# Stepwise changes to a minibinder against a DUF427 domain-containing protein

Target, a DUF427 domain-containing protein: MKRLRVEPAARRVTVRFNGTVVADSTHALVLHETGLPPVYYLPPRDVRMEYLTPTDHQTRCPYKGLARYWTVRVGDHTAENAAWSYPEPDQPDAQPIAGYLAFYPDRLEVTVA

Starting minibinder: NNPYEAEQREILAELRALLERAQVAAAEGTLTPELDKRIFKALGKRFNRLDDWQEKGLLPPEIAAAKEEIYAAVGEFQGSYP

In silico complex, binder last:
């Protein structure tokens, strides 16, 4: 079994912060990584980017490449570096998530229906 | 009997050396984005080789554990990654 596997979520994925919908998609991908819970990646057109502010925080994964981050802000509430994307994954198995955004489910409410 | 074990152990040593190279460069202020990308691409290739053996049932458990410890150490070097 490959370490990474990406497939359509085939479900509606909604992301909320403090009750406000910040992303809502029926075109999300799900990334399965060995030993980790699945992660939902949403196309940027389904993300309400007005709530997201890019930061200078970056990490690099040996499999998925460089991650860039956004802080999520709604009113007076912020979740620092709570969204990320891999714009140019280094490996073919990760390529489908290029440019899609994911959110930490312990910082935002991610609902799969 | 595992005919790949010597190569697998050499790859572990290479993974450790690559991580150390990144750590030293970071401490010296010489970890440029180009060097960082090059090191991580080299890490990924080596992790993939060990992963391929593991998928085929050809990776001894102690080598698989060492691979996971190095992967965790790479993550700690960066403060974790998603």

All structures and binding outcomes here are predictions from modelled interfaces, not measurements.

Mutant 1. The binder is changed by Asp36Gln/Lys41Leu, and what follows is a large gain in predicted binding. In helix 2, Gln36 rests against target Arg60, with which Asp36 formed a salt bridge. Leu41 reaches target Asp90, whereas Lys41 had no stable partner. That salt bridge appears dispensable, but neither change can be credited alone. This mutant becomes the parent.

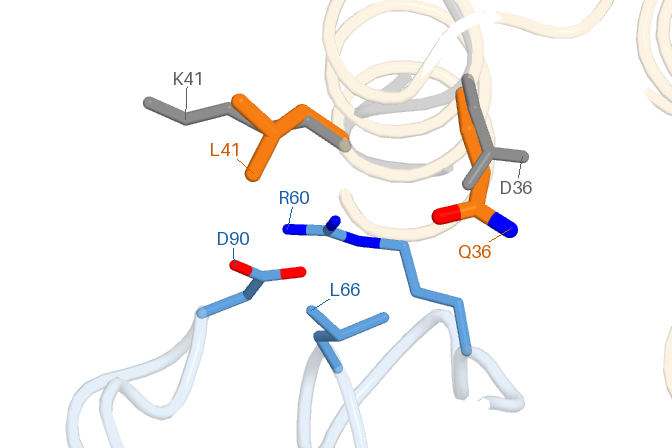
Asp36Gln/Lys41Leu near target Arg60, Leu66 and Asp90, with old side chains gray, new ones orange and target residues blue. Here and below, any dashes link polar atoms that lie close in one sampled model; the text counts only contacts that most of the models share.

Mutant 2. Computed for Leu43Lys/Glu55Asn: much weaker binding to the target. In the parent's helix 2, Leu43 lies against target Pro62, and Glu55 touches target Met1 and hydrogen-bonds to its backbone. The mutant docks differently, with Lys43 salt-bridged to target Asp106 and Asn55 hydrogen-bonded to target Arg73 and Thr78. A charge may be unwelcome against the nonpolar proline ring, though either change could drive the shift. The parent stays.

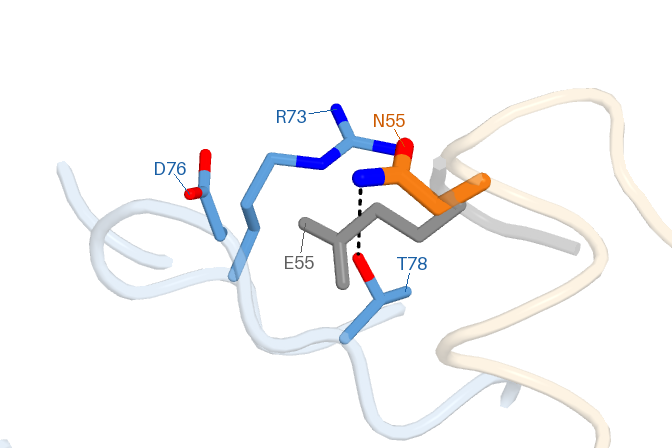
Glu55Asn near target Arg73, Asp76 and Thr78, with the old binder overlaid on the new pose.

Mutant 3. What Phe40Ser produces in the model is essentially unaltered binding. Phe40, in helix 2, touches target Arg60 and Pro62; serine reaches only Arg60. Binder Gln36 also leaves that arginine, and binder Glu55 loses its hydrogen bond to target Met1. The contacts do not explain why these losses cost so little. The change is not kept.

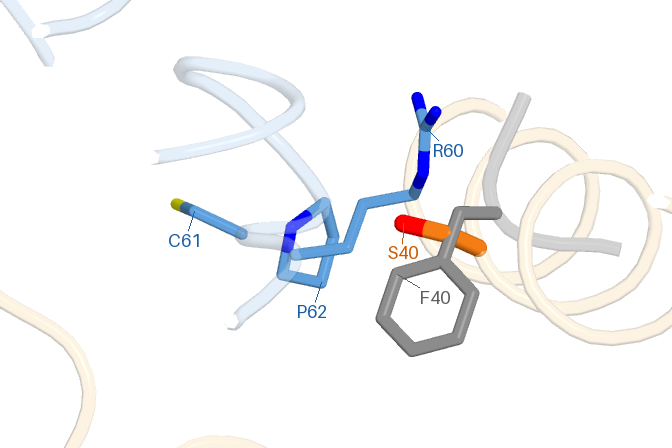
Phe40Ser beside target Arg60, Cys61 and Pro62.

Mutant 4. With Lys67Arg, the modelled complex seems more loosely bound. Lys67, in helix 3, sits near the similarly positive target Arg3. Arginine retains that pairing and adds a hydrogen bond to target Tyr63. Perhaps the cost of a bulkier cation here outweighs the new bond. Lys67 stays.

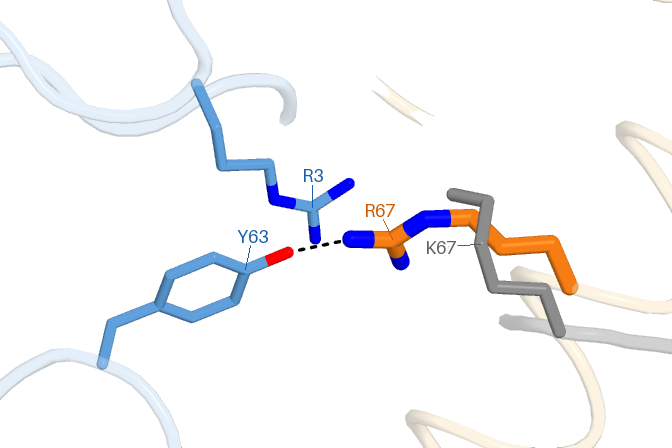
Lys67Arg beside target Arg3 and Tyr63.

Mutant 5. Judged against the parent, the Gln78Asn/Tyr81Phe mutant's predicted hold on the target is looser. Asn78, in helix 3, preserves glutamine's contact with target Thr59 and its hydrogen bond to the target's Arg60 backbone. Phe81, in the terminal loop, still meets target Cys61 and Pro62, and both new side chains lean on Arg60. Elsewhere, binder Asp51 settles against target Tyr63, but binder Gln36 and Leu43 part from target Arg60 and Pro62, respectively, suggesting that helix 2 sits less well. Neither change is kept.

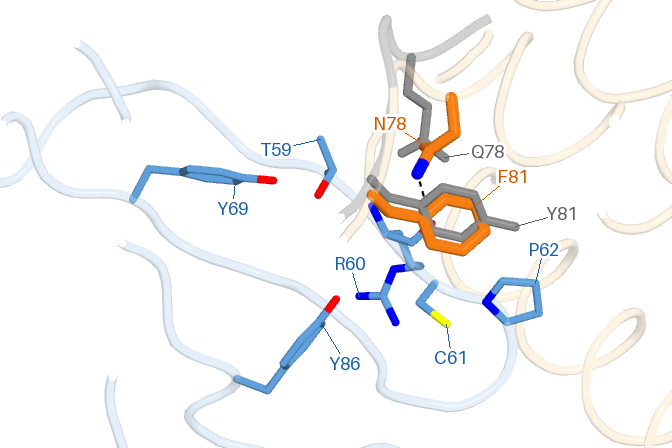
Gln78Asn/Tyr81Phe near target Thr59, Arg60, Cys61 and Pro62.

Mutant 6. The binder is changed by Gln36Trp/Phe40Val, with no net effect on predicted binding. Trp36 takes over the contact with target Arg60, and Val40 still reaches target Arg60 and Pro62. Binder Asp51 gains packing against target Tyr63, while binder Val74 loses target Pro62. As with serine, position 40 seems able to do without its ring. The parent stays.

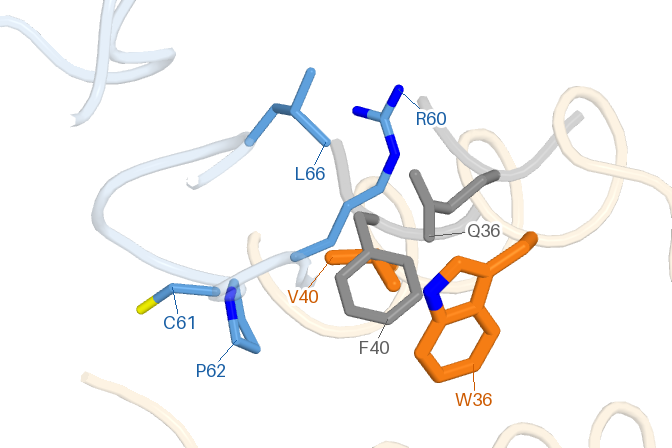
Gln36Trp/Phe40Val near target Arg60, Cys61, Pro62 and Leu66.

Mutant 7. Computed for Lys37Glu/Pro82Ile: weaker binding to the target. Glu37, in helix 2, touches target Arg60 as lysine did, forming no salt bridge despite its opposite charge. The binder's terminal Pro82 had nestled among target Tyr69, Trp84, Tyr86 and Tyr104, its backbone hydrogen-bonded to target Lys64 and Tyr86. Ile82 lies on target Cys61 and Pro62 instead. Leaving the aromatic cluster is a plausible cost, though it is not tested alone. Both changes are dropped.

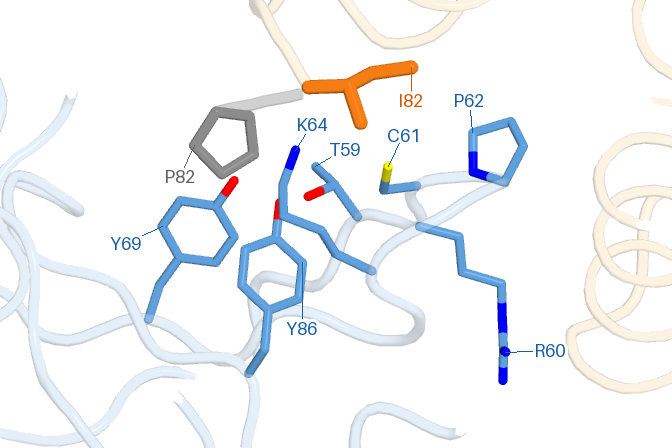
Pro82Ile with target Cys61, Pro62, Lys64, Tyr69 and Tyr86.

Mutant 8. What Glu68Arg/Tyr71Glu produces is weaker predicted binding. In helix 3, Glu68's salt bridge to target Arg3 disappears, and Arg68 finds no lasting partner. Glu71 takes up that bridge and hydrogen-bonds to target Tyr63. Gone, however, are the tyrosine's packing against target Arg3, Pro62 and Tyr63 and its hydrogen bond to target Glu33. A relocated charge pair probably cannot replace so broad a ring contact. The parent stays.

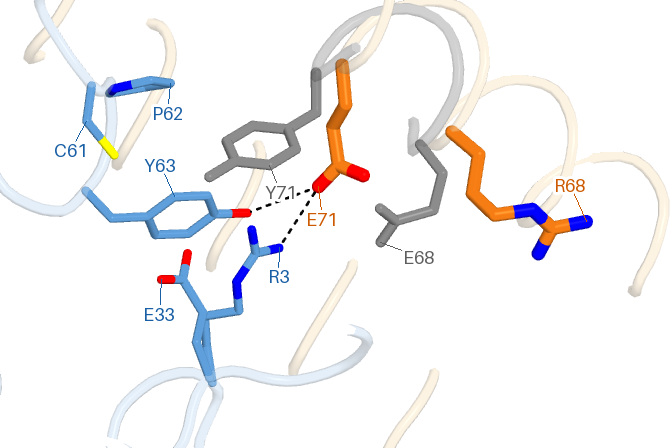
Glu68Arg/Tyr71Glu near target Arg3, Glu33, Pro62 and Tyr63.

Mutant 9. With Phe40Met, the computed complex seems more loosely bound. Methionine touches target Arg60 and Pro62 as the ring did. Binder Gln36 loses target Arg60, and binder Glu55 its hydrogen bond to target Met1, but Phe40Ser shows the same losses without penalty, so the contacts leave this result unexplained. Phe40 stays.

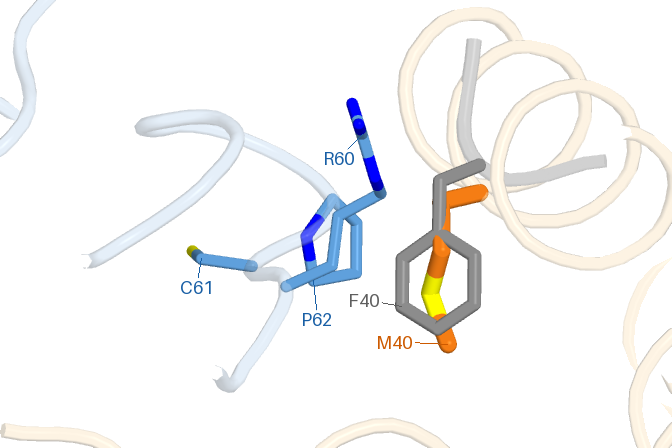
Phe40Met beside target Arg60, Cys61 and Pro62.

Mutant 10. Against the parent, the Leu43Phe/Gln78Tyr mutant's predicted hold is far looser. The parent sets Leu43 against target Pro62, and Gln78 against target Thr59 and the Arg60 backbone. The mutant cannot be placed reliably, so its contacts are unknown. Larger rings may crowd this target loop, but either change could be responsible. Both are dropped.

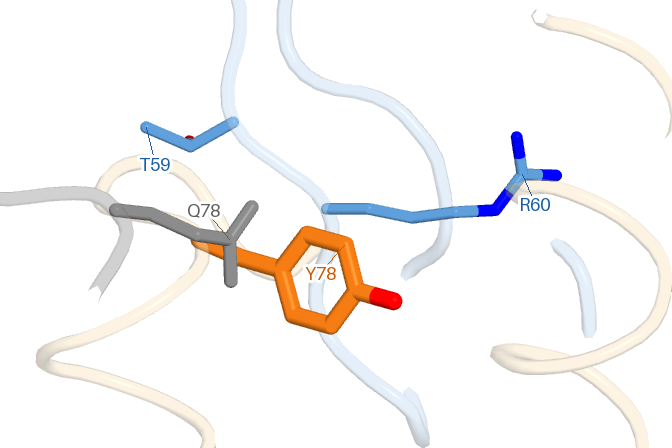
Gln78Tyr near target Thr59 and Arg60, with the mutant overlaid on the parent's pose.

Mutant 11. The binder is changed by Tyr81Pro, and what follows is enhanced predicted binding. Tyr81 lay on target Cys61 and Pro62; Pro81 instead meets target Tyr69, Trp84 and Tyr104. Proline stacks well on aromatic faces and stiffens a loop, either of which may help. Binder Pro82 gives up its contact with target Tyr69 and its hydrogen bond to target Tyr86, while binder Phe40 gains target Cys61. This mutant becomes the parent.

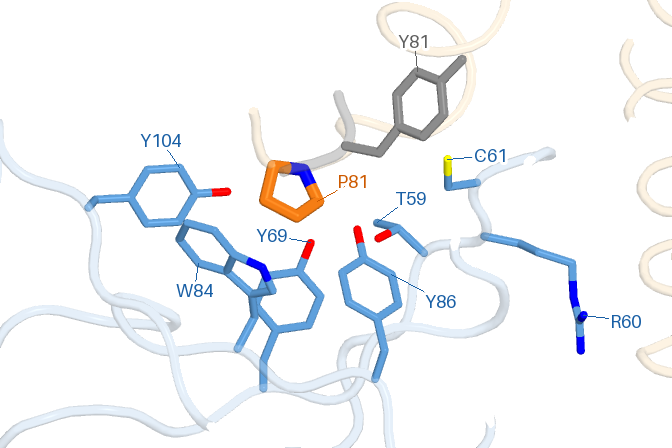
Tyr81Pro with target Cys61, Tyr69, Trp84, Tyr86 and Tyr104.

Mutant 12. Computed for Gln78Val: weaker binding to the target. Valine still touches target Thr59 but no longer reaches target Arg60, and it has no amide to bond with that residue's backbone. The salt bridge from binder Asp51 to target Arg3 also disappears. These polar losses likely contribute. Gln78 stays.

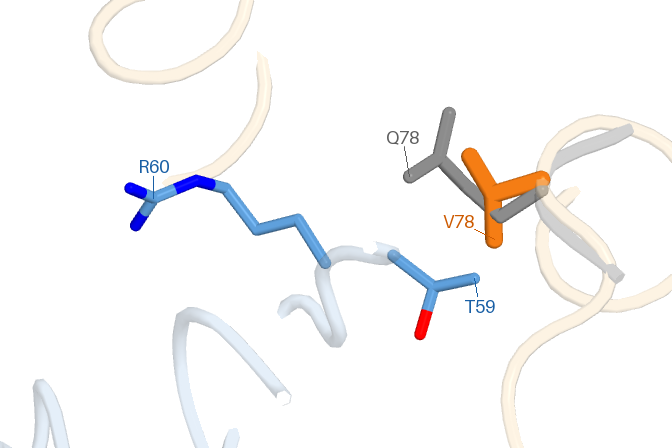
Gln78Val beside target Thr59 and Arg60.

Mutant 13. What Phe40Arg produces is much weaker modelled binding. Arg40 gains a salt bridge to target Asp90 and touches target Gly65, but it leaves target Pro62 and puts a positive charge beside target Arg60. Binder Lys37 and Leu43 also lose their contacts with that target loop. Repulsion and poorer coverage of the proline probably outweigh the gains. The parent stays.

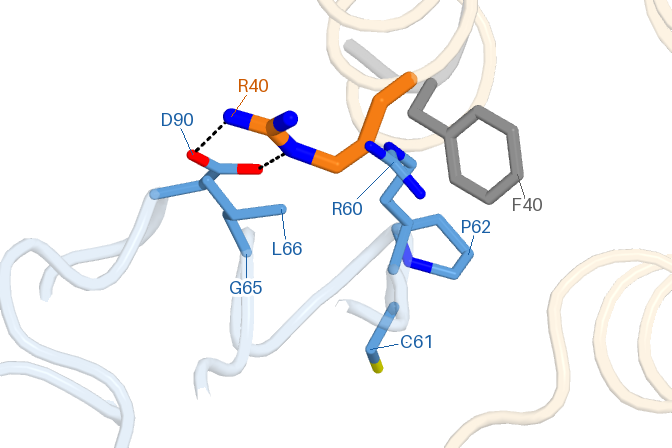
Phe40Arg near target Arg60, Cys61, Pro62, Gly65 and Asp90.

Mutant 14. With Asp51Ser/Gly79Met, the predicted complex seems far more loosely bound. Asp51, in helix 2, had a salt bridge to target Arg3 and a hydrogen bond to target Tyr63; loop residue Gly79 only grazed target Thr59, Tyr69 and Tyr104. No dependable arrangement emerges for the mutant. Serine lacks the charge for that bridge, and methionine may crowd or restrict the binder's loop, but their effects cannot be separated. Neither is kept.

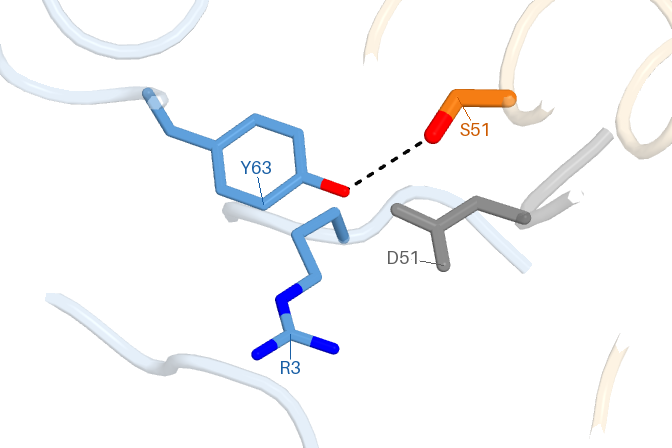
Asp51Ser with target Arg3 and Tyr63.

Mutant 15. Compared with the parent, the Leu41His/Gly75Arg mutant's predicted hold is firmer. His41 gives up leucine's contact with target Asp90 and has no consistent partner. In helix 3, where Gly75 made no lasting contact, Arg75 lies against target Leu36, despite the nearby positive charge of target Lys64. The added packing is a plausible source of the gain, although the changes are not tested separately. Both carry forward into the new parent.

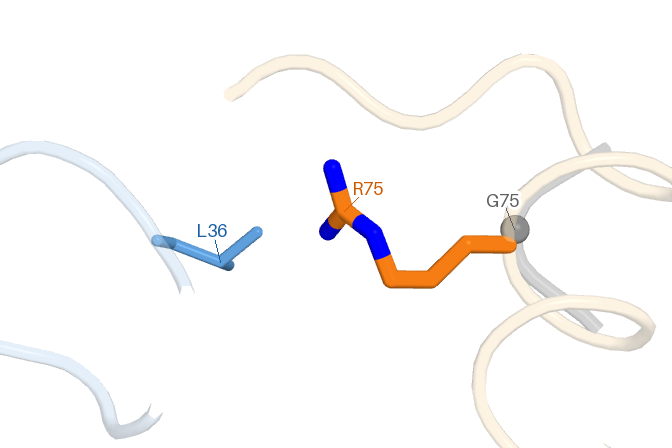
Gly75Arg beside target Leu36.

Mutant 16. The binder is changed by Arg75Lys, and predicted binding is impaired. Lysine keeps the charge but only brushes target Leu36. The binder's terminal loop also shifts: Pro81 gains a backbone hydrogen bond to target Tyr86, while Pro82 leaves target Tyr104. Arginine's reach and flat guanidinium group seem to offer something that charge alone does not. Arg75 stays.

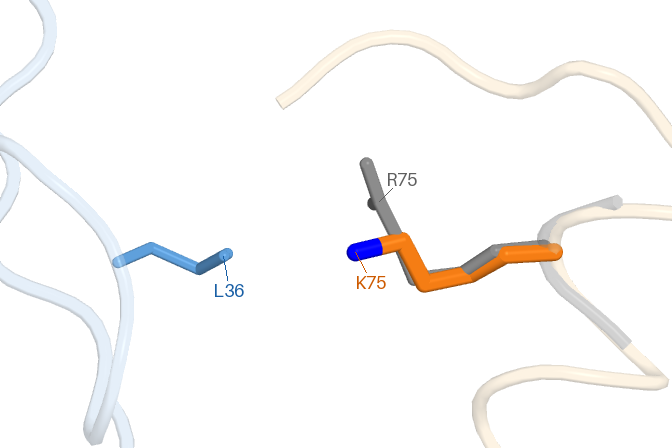
Arg75Lys beside target Leu36.

Mutant 17. Computed for Phe40Tyr/Pro81Phe: much weaker binding to the target. Tyr40 keeps phenylalanine's partners, but Phe81 leaves target Tyr69 and Trp84 for target Arg60, Cys61 and Pro62. Binder Pro82 recovers backbone hydrogen bonds to target Lys64 and Tyr86, yet binder Leu43, Arg75 and Gln78 lose target Pro62, Leu36 and Thr59, respectively. Both rings pressing on the same target loop may unseat the helices. Neither change is kept.

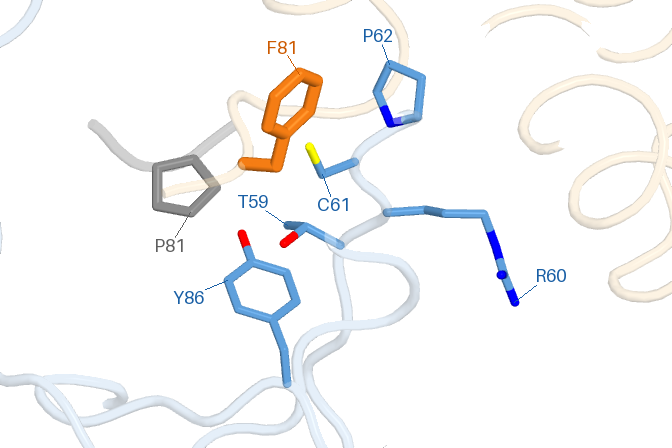
Pro81Phe near target Arg60, Cys61, Pro62 and Tyr86, with the old binder overlaid on the new pose.

The best design is mutant 15, which differs from the start by Asp36Gln/Lys41His/Gly75Arg/Tyr81Pro. It is predicted to bind far better than the starting design, and its interface is modelled with confidence.

Final sequence: NNPYEAEQREILAELRALLERAQVAAAEGTLTPELQKRIFHALGKRFNRLDDWQEKGLLPPEIAAAKEEIYAAVREFQGSPP

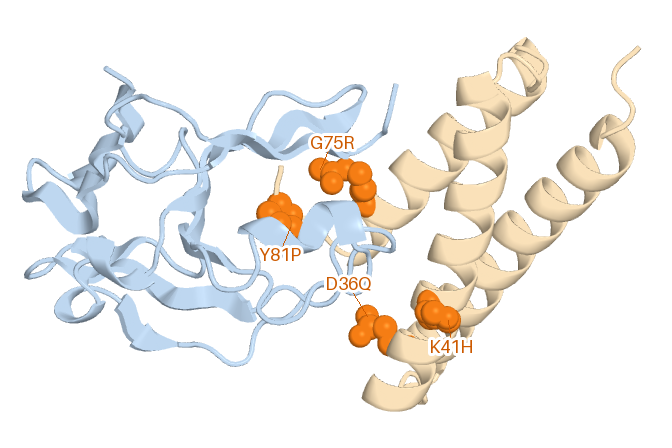
The whole final complex, with the target pale blue, the binder pale orange and side chains that differ from the start as orange spheres.

The predictions favor a binder that covers target Pro62 and Tyr63 with nonpolar and aromatic side chains, here Leu43, Phe47, Tyr71 and Val74. Around this patch, acidic binder residues Asp51 and Glu68 pair with target Arg3, and binder Asn48 hydrogen-bonds to target Gln91. Support for these positions comes from contacts or paired changes. Single changes favor glutamine over valine at binder position 78, by the target's Arg60 backbone; arginine over lysine at 75, against target Leu36; and proline over tyrosine at 81, where it joins binder Pro82 on the target's aromatic cluster.

Binder position 40 accepts phenylalanine, serine or, alongside Trp36, valine, but the predictions disfavor methionine and especially arginine there, as well as arginine at 67. Less certainly, because the evidence comes from paired changes, they argue against charge or extra bulk at 43, bulky side chains at 78 and 79, and giving up Asp51, Glu68, Tyr71 or Pro82.